# A nanobody against precorrin-8X methylmutase, mutant by mutant

Our starting design was a nanobody that laid its CDR3 loop along a strand of precorrin-8X/cobalt-precorrin-8 methylmutase, while CDR1 and CDR2 rested against the adjoining helix. Structures and outcomes alike were computed, not measured, with each effect judged by comparing predicted interfaces.

The target: MNREVHPIEEESYRILRSRVDLTHLPPVSRAVAERVIHASADLEYANDLVIDEDAAFRAAARLAGGAPVVTDVTMVASGITARECVCHVGDSLTARLARTAGITRSAAAVRTAFSEVGPGAVWVVGCAPTALEEIIARRVDPALVIGLPVGFVGAAESKEALRASGLPQISNVSEKGGSAVAAAALNALLYDPAGTA

The starting nanobody: QVQLQESGGGLVQPGGSLRLSCAASGFTFSFNIMYWVRQAPEKGLEWVSVISEEGDITYYADSVKGRFTVSRDNAKNTLYLQMNSLKPEDAAQYYCAKSQKLIVGKPHPVRGQGTQVTVSS

Predicted starting complex, target first:
């Protein structure tokens, strides 16, 4: 789980810690927040992220135990280099399901992924609000939903719906987000900060 | 409704010890991850320690690691913080908290009155 930290990364974390005080957060939640801020170079995430503390803590343990990771797009999966991810948005069968069911390709990919992984997966959404809406609607029984889609259309609304759903979640309030930010949140849970100050 | 009652604070000399208690009611204590936080005068809340539901996983702030020990007794719905080798910078109001949904930049909402720890030479 632990890996070498590049000296530029260490300096980046030192700088962010001098500019924002996150010492009130427990360590898993703090690791998520700091990694998202680091990956985006955007301190405003400190006022924008909403973390279910219990869910983040338990999800880190579930990931260490091998819980599957599902991503909405391949760009998110590409940012999660320590774990093989499930991502079906590019599959021809997913495209056919989308046409047949009259839903978006991203929503169809959620159905395809759930039939493969079942309950207890960590779901990571960095791009598609409709993937997040489908995760909520289909009751995929997740260990955690990381809902960080970006954009002016549907993104903030889908994240509000996630927070209202009762599902275990990490999200943000605003239109900010994206594949790099979503991958950063998941990577923070893979690289448990206990003992690695 | 959630009720958390902290006790065990007091005045000690540097290097002394105290044991804090947190009596919990109004929720299923054994299903909840529990935290200790503290607030020094004119400062924000600082996270101190977390303990898992079964007590088998604990984390500590760097400032207290090696000196403080968190524990719980689920049969008594009670959370503890053993504080050894106390320093003047440990002087604060101490609160227990259960986890909740938070905007990360906002202070963790506390439910109890807290218990005061004062360290003086």
């Amino acid at each position: 789980m632990n890996r070498e930290v590049h000296p530029i990364e260490e300096e980046s974390y030192r700088i962010l810690r001098s500019r924002v005080d996150l010492t009130h957060l427990p360590p898993v939640s703090r690791a998520v927040a700091e990694r998202v801020i680091h990956a985006s170079a955007d301190l405003e995430y400190a006022n924008d992220l909403v973390i279910d503390e219990d869910a983040a803590f338990r999800a880190a343990a579930r990931l260490a135990g091998g819980a599957p990771v599902v991503t909405d797009v391949t760009m998110v999966a590409s940012g999660i280099t320590a774990r093989e991810c499930v991502c079906h948005v590019g599959d021809s069968l997913t495209a056919r399901l989308a046409r047949t069911a009259g839903i978006t390709r991203s929503a169809a990919a959620v159905r395809t992924a759930f039939s493969e992984v079942g309950p207890g997966a960590v779901w990571v959404v960095g791009c598609a609000p409709t993937a997040l809406e489908e995760i909520i609607a289909r009751r995929v029984d997740p260990a955690l939903v990381i809902g960080l889609p970006v954009g002016f259309v549907g993104a903030a609304e889908s994240k509000e719906a996630l927070r209202a759903s009762g599902l275990p979640q990490i999200s943000n309030v605003s239109e900010k987000g994206g594949s790099a930010v979503a991958a950063a949140a998941l990577n923070a849970l893979l690289y448990d900060p206990a003992g690695t100050a | 409704q959630v009720q958390l009652q902290e006790s065990g604070g007091g005045l000690v000399q540097p290097g002394g010890s105290l044991r804090l208690s947190c009596a919990a009611s109004g929720f299923t204590f054994s299903f909840n991850i529990m935290y200790w936080v503290r607030q020094a005068p004119e400062k924000g809340l600082e996270w101190v320690s977390v303990i898992s539901e079964e007590g088998d996983i604990t984390y500590y702030a760097d400032s207290v690691k090696g000196r403080f020990t968190v524990s719980r007794d689920n049969a008594k719905n009670t959370l503890y913080l053993q504080m050894n080798s106390l320093k003047p910078e440990d002087a604060a109001q101490y609160y227990c908290a259960k986890s909740q949904k938070l905007i990360v930049g906002k202070p963790h909402p506390v439910r109890g009155q807290g218990t005061q720890v004062t360290v003086s030479s």

Numbering is sequential along each chain and follows no antibody scheme. The binder's Leu102 and Val104 paired, backbone to backbone, with target Ile51 and Leu49. Binder Ile33, Ser52, Ile57 and Tyr59 gathered around target Phe57, and binder Glu53 formed a salt bridge with target Arg58. From the nanobody's framework, Trp47 lay against the target stretch from His24 to Pro27.

Each mutant was made from the best nanobody so far, which we will call the parent.

## 1. Tyrosine 59 to phenylalanine

We begin in CDR2, where Tyr59 rested against target Pro27, Phe57 and Ala194. The calculation disfavored phenylalanine. The mutant could not be placed reliably on the target, so there were no new contacts to inspect. Only a hydroxyl had been removed, which suggests that this polar tip mattered.

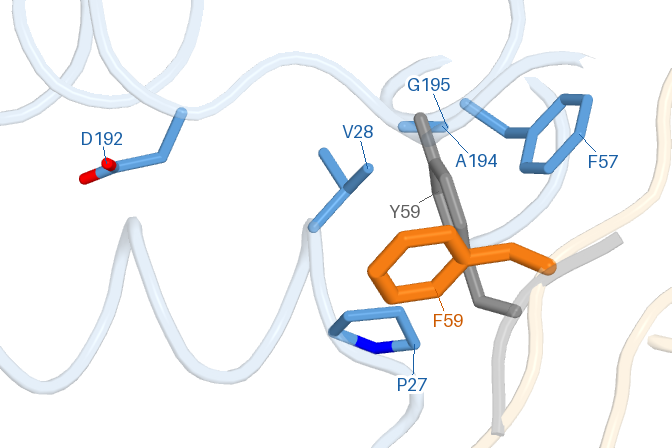
Tyrosine 59 to phenylalanine, with the old side chain gray, the new one orange, and target residues including Pro27, Phe57 and Asp192 blue. In every panel, a dashed line is a polar contact in that particular model; the text goes by what most predictions agree on, which may be fewer bonds.

## 2. Glutamine 100 to asparagine

In CDR3, Gln100 only grazed target Ile51, Asp52 and Glu53. Shortening it was neither favored nor disfavored, and the parent stayed. Asn100 just brushed target Asp52, so one loosely engaged amide had apparently replaced another.

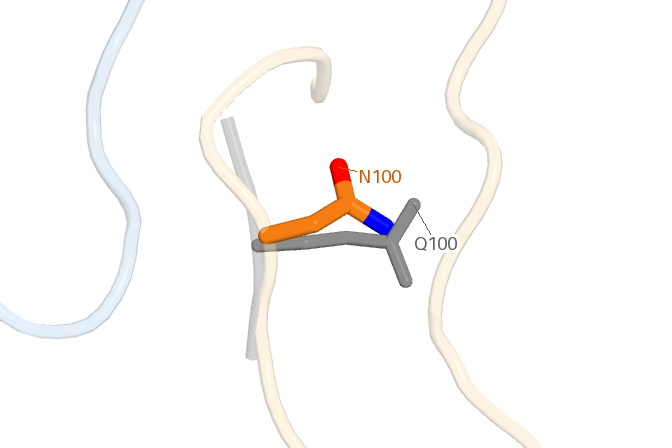
Glutamine 100 to asparagine, with no target residue near enough to show.

## 3. Lysine 106 to leucine

Further along CDR3, Lys106 hydrogen-bonded through its backbone to target His24. The calculation was indifferent to leucine, and lysine remained. Leu106 lacked that bond and skimmed target Ala46, while binder Val104 lost its packing there. The lysine's charge seemed to contribute little.

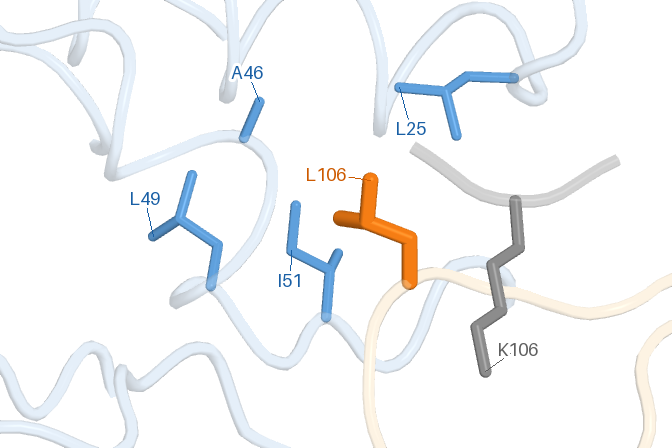
Lysine 106 to leucine, with the parent overlaid on the new pose near target Leu25, Ala46, Leu49 and Ile51.

## 4. Proline 107 to leucine

Next door, Pro107 made only glancing contact with target His24. Leucine was strongly favored, and this mutant became the parent.

Leu107 settled against target Leu25 and Pro26, and the nanobody shifted. Binder Tyr35 left target Pro26 to engage target Asp54, and framework Glu46 met target His24. Leucine probably covered a nonpolar patch beyond proline's reach, although freeing the backbone from the proline ring may also have helped.

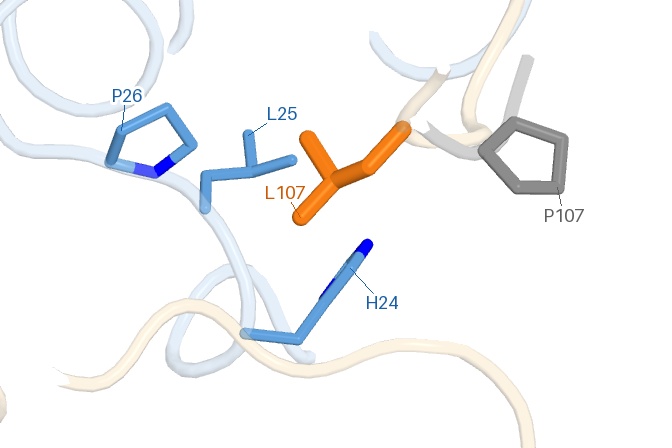
Proline 107 to leucine, with the parent overlaid on the new pose near target His24, Leu25 and Pro26.

## 5. Glycine 105 to tryptophan

Gly105, also in CDR3, now made backbone hydrogen bonds to target His24 and Ala46. Tryptophan was heavily disfavored and was dropped. It lay against target Leu25 and Asn47 and bonded to the latter's backbone, but the glycine's bonds vanished and the pose moved. A large ring probably could not fit without displacing the loop.

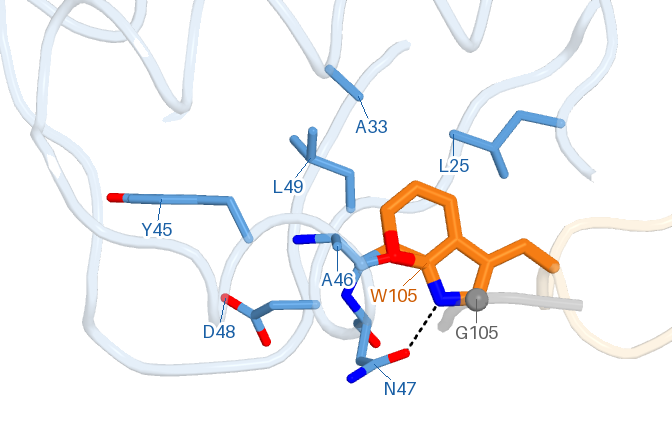
Glycine 105 to tryptophan, among target residues including Leu25, Ala46 and Asn47.

## 6. Glutamine 100 to methionine

In the current parent, Gln100 leaned on target Glu53, and its backbone bonded to target Glu53 and Asp54. The calculation favored methionine, which was carried forward. Met100 made the same contacts, so they do not explain the gain. Perhaps a flexible nonpolar chain was easier to bury than an amide.

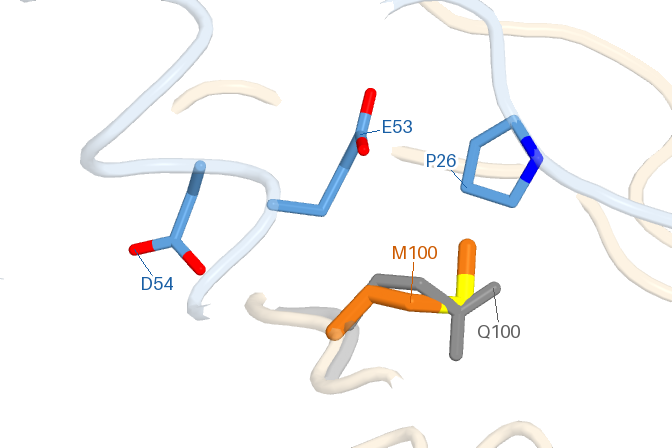
Glutamine 100 to methionine, beside target Pro26, Glu53 and Asp54.

## 7. Tyrosine 35 to aspartate and isoleucine 103 to phenylalanine

Tyr35 in CDR1 touched target Glu53 and bonded to the backbone of target Asp54, while Ile103 in CDR3 sat on target Val50. The pair came out about level with the parent and was not kept. Phe103 preserved its predecessor's contact, and Asp35 put a negative charge near target Asp54. We might have expected a penalty for that, but the separate effects could not be untangled.

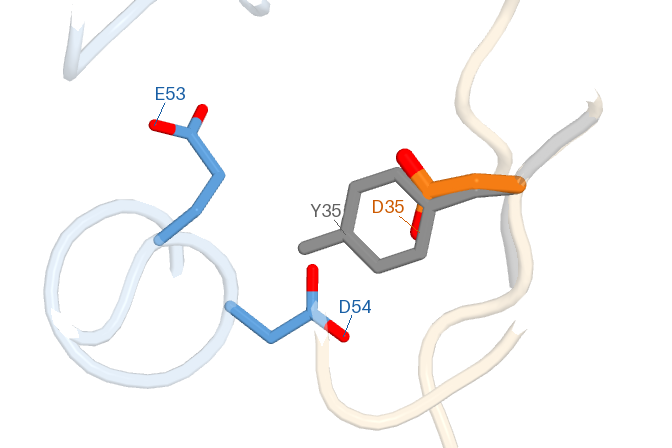
Tyrosine 35 to aspartate, beside target Glu53 and Asp54.

## 8. Phenylalanine 31 to serine

Phe31 in CDR1 reached target Arg58 through a backbone hydrogen bond. Serine made no appreciable difference, so the parent stood. The bond survived, suggesting that the aromatic ring was dispensable.

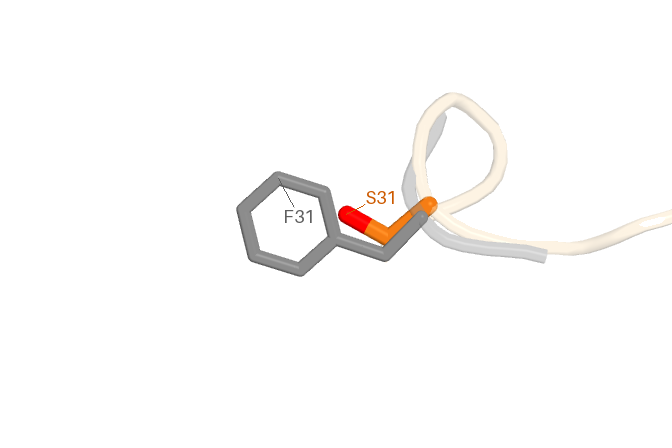
Phenylalanine 31 to serine, with no target residue close enough to draw.

## 9. Valine 50 to phenylalanine and lysine 101 to glycine

The binder's Val50, in CDR2, touched target Pro27 and Phe57, and its Lys101, in CDR3, formed a salt bridge with target Asp52. Together the substitutions were disfavored and set aside. Phe50 kept target Phe57 but lost Pro27, the salt bridge disappeared, and binder Leu107 slipped off target Leu25. Crowding, lost charge or a looser loop could each have been responsible.

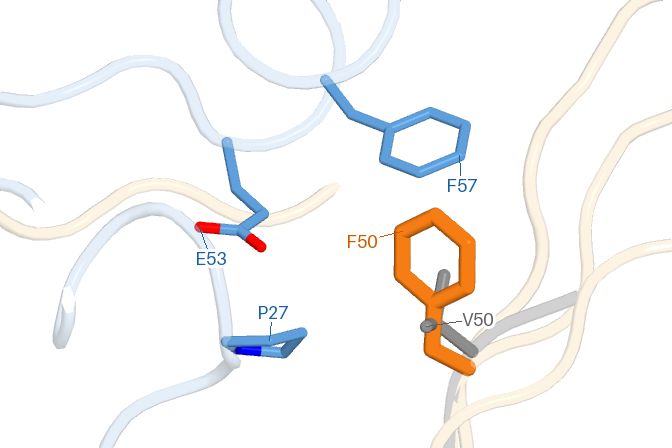
Valine 50 to phenylalanine, facing target Pro27, Glu53 and Phe57.

## 10. Glycine 105 to valine

In this parent, Gly105 lay only lightly against target His24, Ala46 and Asn47. The calculation disfavored valine, and glycine stayed. Val105 pressed on target Asn47, but binder Ile103, Val104 and Leu107 each gave up some packing. As with tryptophan, a side chain here seemed to gain contact at the surrounding interface's expense.

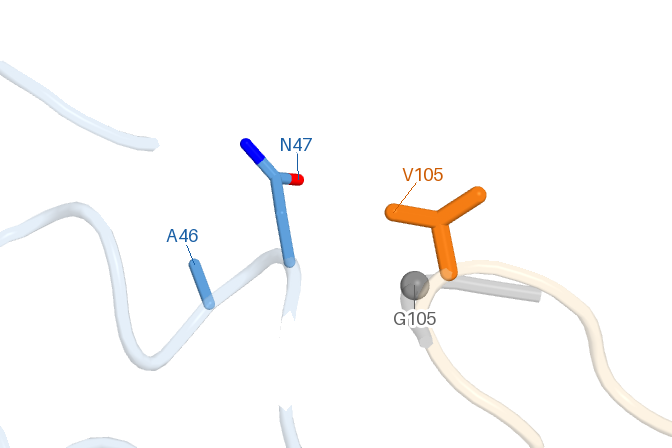
Glycine 105 to valine, next to target Ala46 and Asn47.

## 11. Methionine 100 to asparagine and leucine 107 to isoleucine

Met100 held target Glu53 and Asp54 through its backbone, and Leu107 covered target Leu25 and Pro26. This mutant was strongly disfavored and went no further.

Ile107 still touched that patch, along with target His24, but Asn100 had no lasting contact, and framework Glu46 and Trp47 lost interactions with target His24. It is tempting to blame position 100, yet asparagine had matched glutamine there in an earlier parent, and isoleucine's branching may also have disturbed the loop.

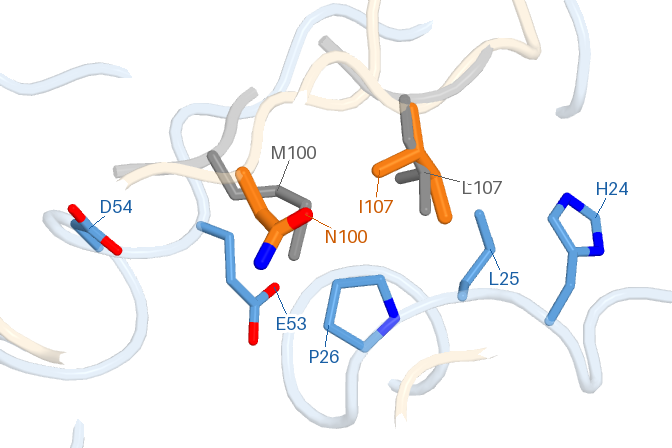
Methionine 100 to asparagine and leucine 107 to isoleucine, with target His24, Leu25, Pro26, Glu53 and Asp54.

## 12. Valine 50 to leucine

Back in CDR2, binder Val50 bridged target Pro27 and Phe57. The calculation had no real preference, so valine was retained. Leu50 touched both residues too, which suggests room for a slightly longer aliphatic chain but no reward for it.

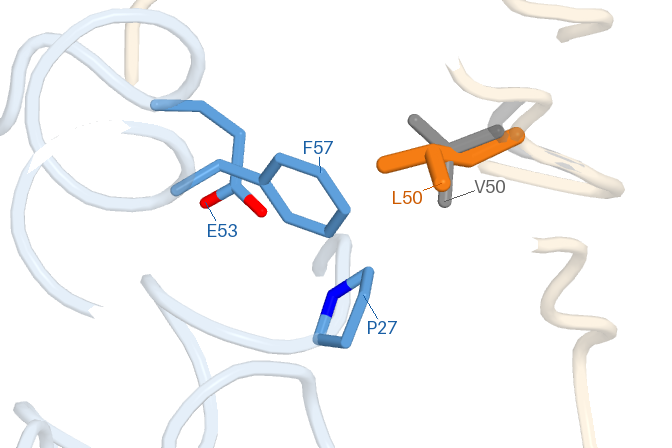
Valine 50 to leucine, facing target Pro27, Glu53 and Phe57.

## 13. Valine 104 to leucine

Val104 in CDR3 nestled against target Asn47, Asp48 and Val173 and paired with the backbone of target Leu49. Leucine proved neutral and was not adopted. All those contacts persisted, so either aliphatic residue appeared to serve.

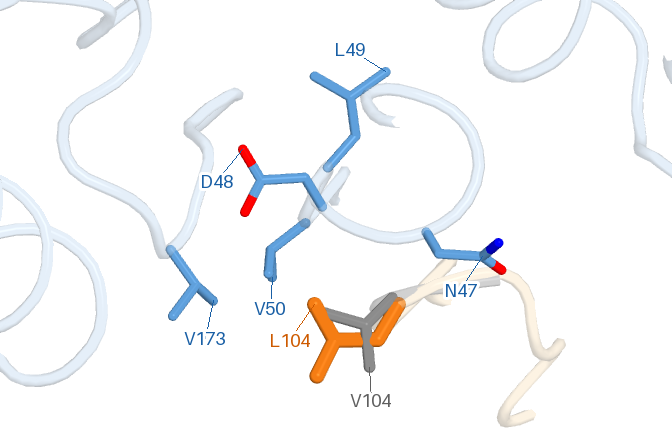
Valine 104 to leucine, among target residues including Asn47, Asp48, Leu49 and Val173.

## 14. Serine 99 to asparagine and leucine 102 to valine

In CDR3, Ser99 scarcely reached target Asp54, while Leu102 touched target Leu25, Ser29 and Ile51 and paired with the Ile51 backbone. The combination was favored by the calculation and became the parent.

Asn99 remained peripheral. Val102 kept the backbone pairing but traded packing on target Ile51 for Pro26. Elsewhere, binder Ser52 regained target Phe57, and binder Gly105 bonded to target His24. The loop may have seated more comfortably, though neither substitution was tested alone.

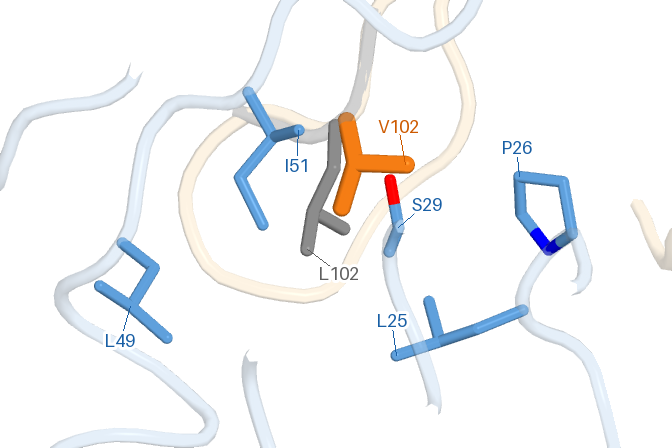
Leucine 102 to valine, among target residues including Leu25, Pro26, Ser29 and Ile51.

## 15. Tyrosine 35 to histidine

Binder Tyr35 now lay against target Glu53 and Asp54, hydrogen-bonding to the latter. Histidine was about equally favored, and the parent held. His35 kept the bond without the packing, and binder Asn99 added a backbone bond to target Asp54, possibly offsetting the loss.

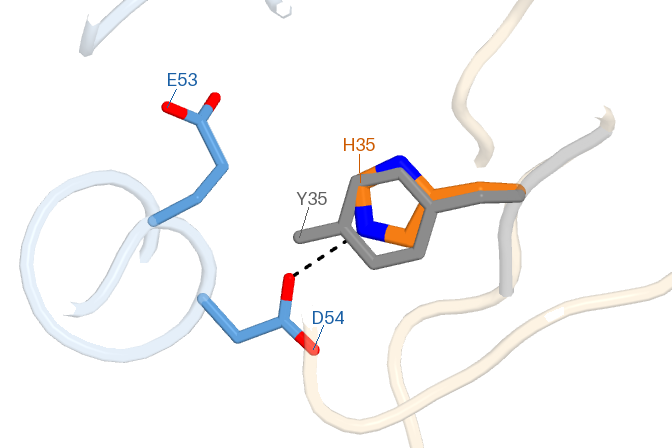
Tyrosine 35 to histidine, beside target Glu53 and Asp54.

## 16. Isoleucine 33 to tyrosine

Ile33 in CDR1 sat on the target helix at Asp54, Phe57 and Arg58. The calculation leaned neither way, so isoleucine stayed. Tyr33 retained target Phe57 and Arg58, while binder Ser52 and Ile57 came away from Phe57. The larger ring may have stood in for its neighbors.

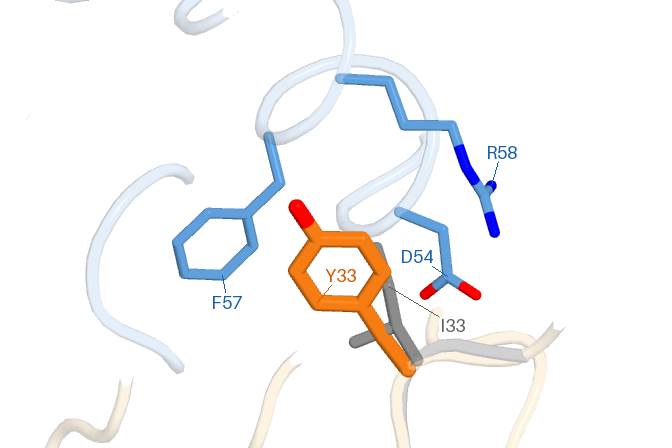
Isoleucine 33 to tyrosine, against target Asp54, Phe57 and Arg58.

## 17. Asparagine 32 to glutamate and asparagine 99 to tyrosine

Asn32 in CDR1 brushed target Arg58, and Asn99 in CDR3 brushed target Asp54. The calculation sharply disfavored the pair, which was discarded. Glu32 brought a negative charge near target Asp54, Tyr99 reached target Pro26, and framework Glu46 and Trp47 lost interactions with target His24. Repulsion, added bulk or both may have been at work.

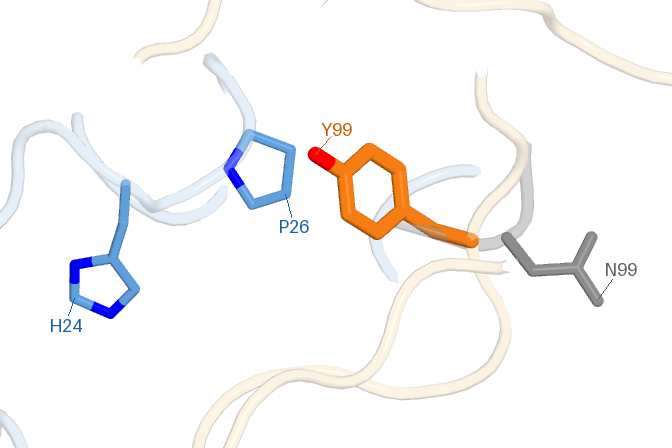
Asparagine 99 to tyrosine, with the parent overlaid on the new pose near target His24 and Pro26.

## What this target wants from a binder

The best design was mutant 14, carrying Asn99, Met100, Val102 and Leu107. It was strongly favored over the start, and its interface was predicted with confidence.

Its sequence: QVQLQESGGGLVQPGGSLRLSCAASGFTFSFNIMYWVRQAPEKGLEWVSVISEEGDITYYADSVKGRFTVSRDNAKNTLYLQMNSLKPEDAAQYYCAKNMKVIVGKLHPVRGQGTQVTVSS

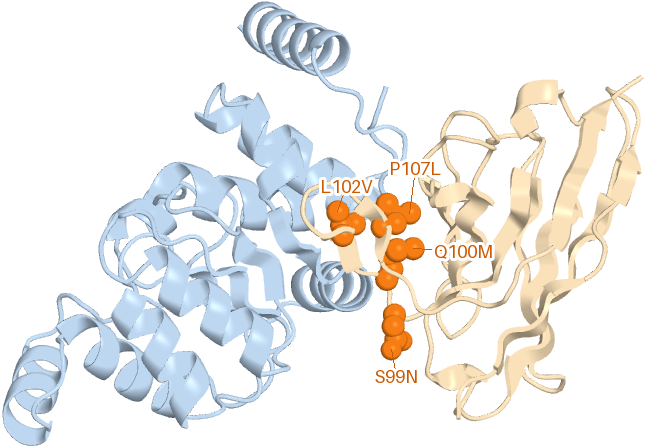
The final complex, with the target pale blue, the binder pale orange, and side chains that differ from the start as orange spheres.

So what should we take away? The predictions favored a CDR3 whose backbone, at positions 100, 102 and 104, paired with target Glu53, Ile51 and Leu49. Nonpolar side chains suited this loop: methionine at 100, valine at 102 (tested only alongside Asn99), and valine or leucine at 104. The clearest gain came from leucine at 107, over target Leu25 and Pro26.

Beside that loop, the favored design kept framework Trp47 against target His24 to Pro27 and surrounded target Phe57 with largely nonpolar side chains. Valine or leucine served at binder position 50. Tyrosine was preferred to phenylalanine at 59, where it finally hydrogen-bonded to target Asp192. Binder Glu53 and Asp62 supplied acidic partners for target Arg58 and Arg30, though neither was varied.

Binder positions 31, 33, 35 and 106 tolerated the substitutions tried. The predictions argued against putting bulk in place of Gly105 or removing the Tyr59 hydroxyl. They also disfavored Phe50 with Gly101, Asn100 with Ile107, and Glu32 with Tyr99, without showing which member of each binder pair was to blame.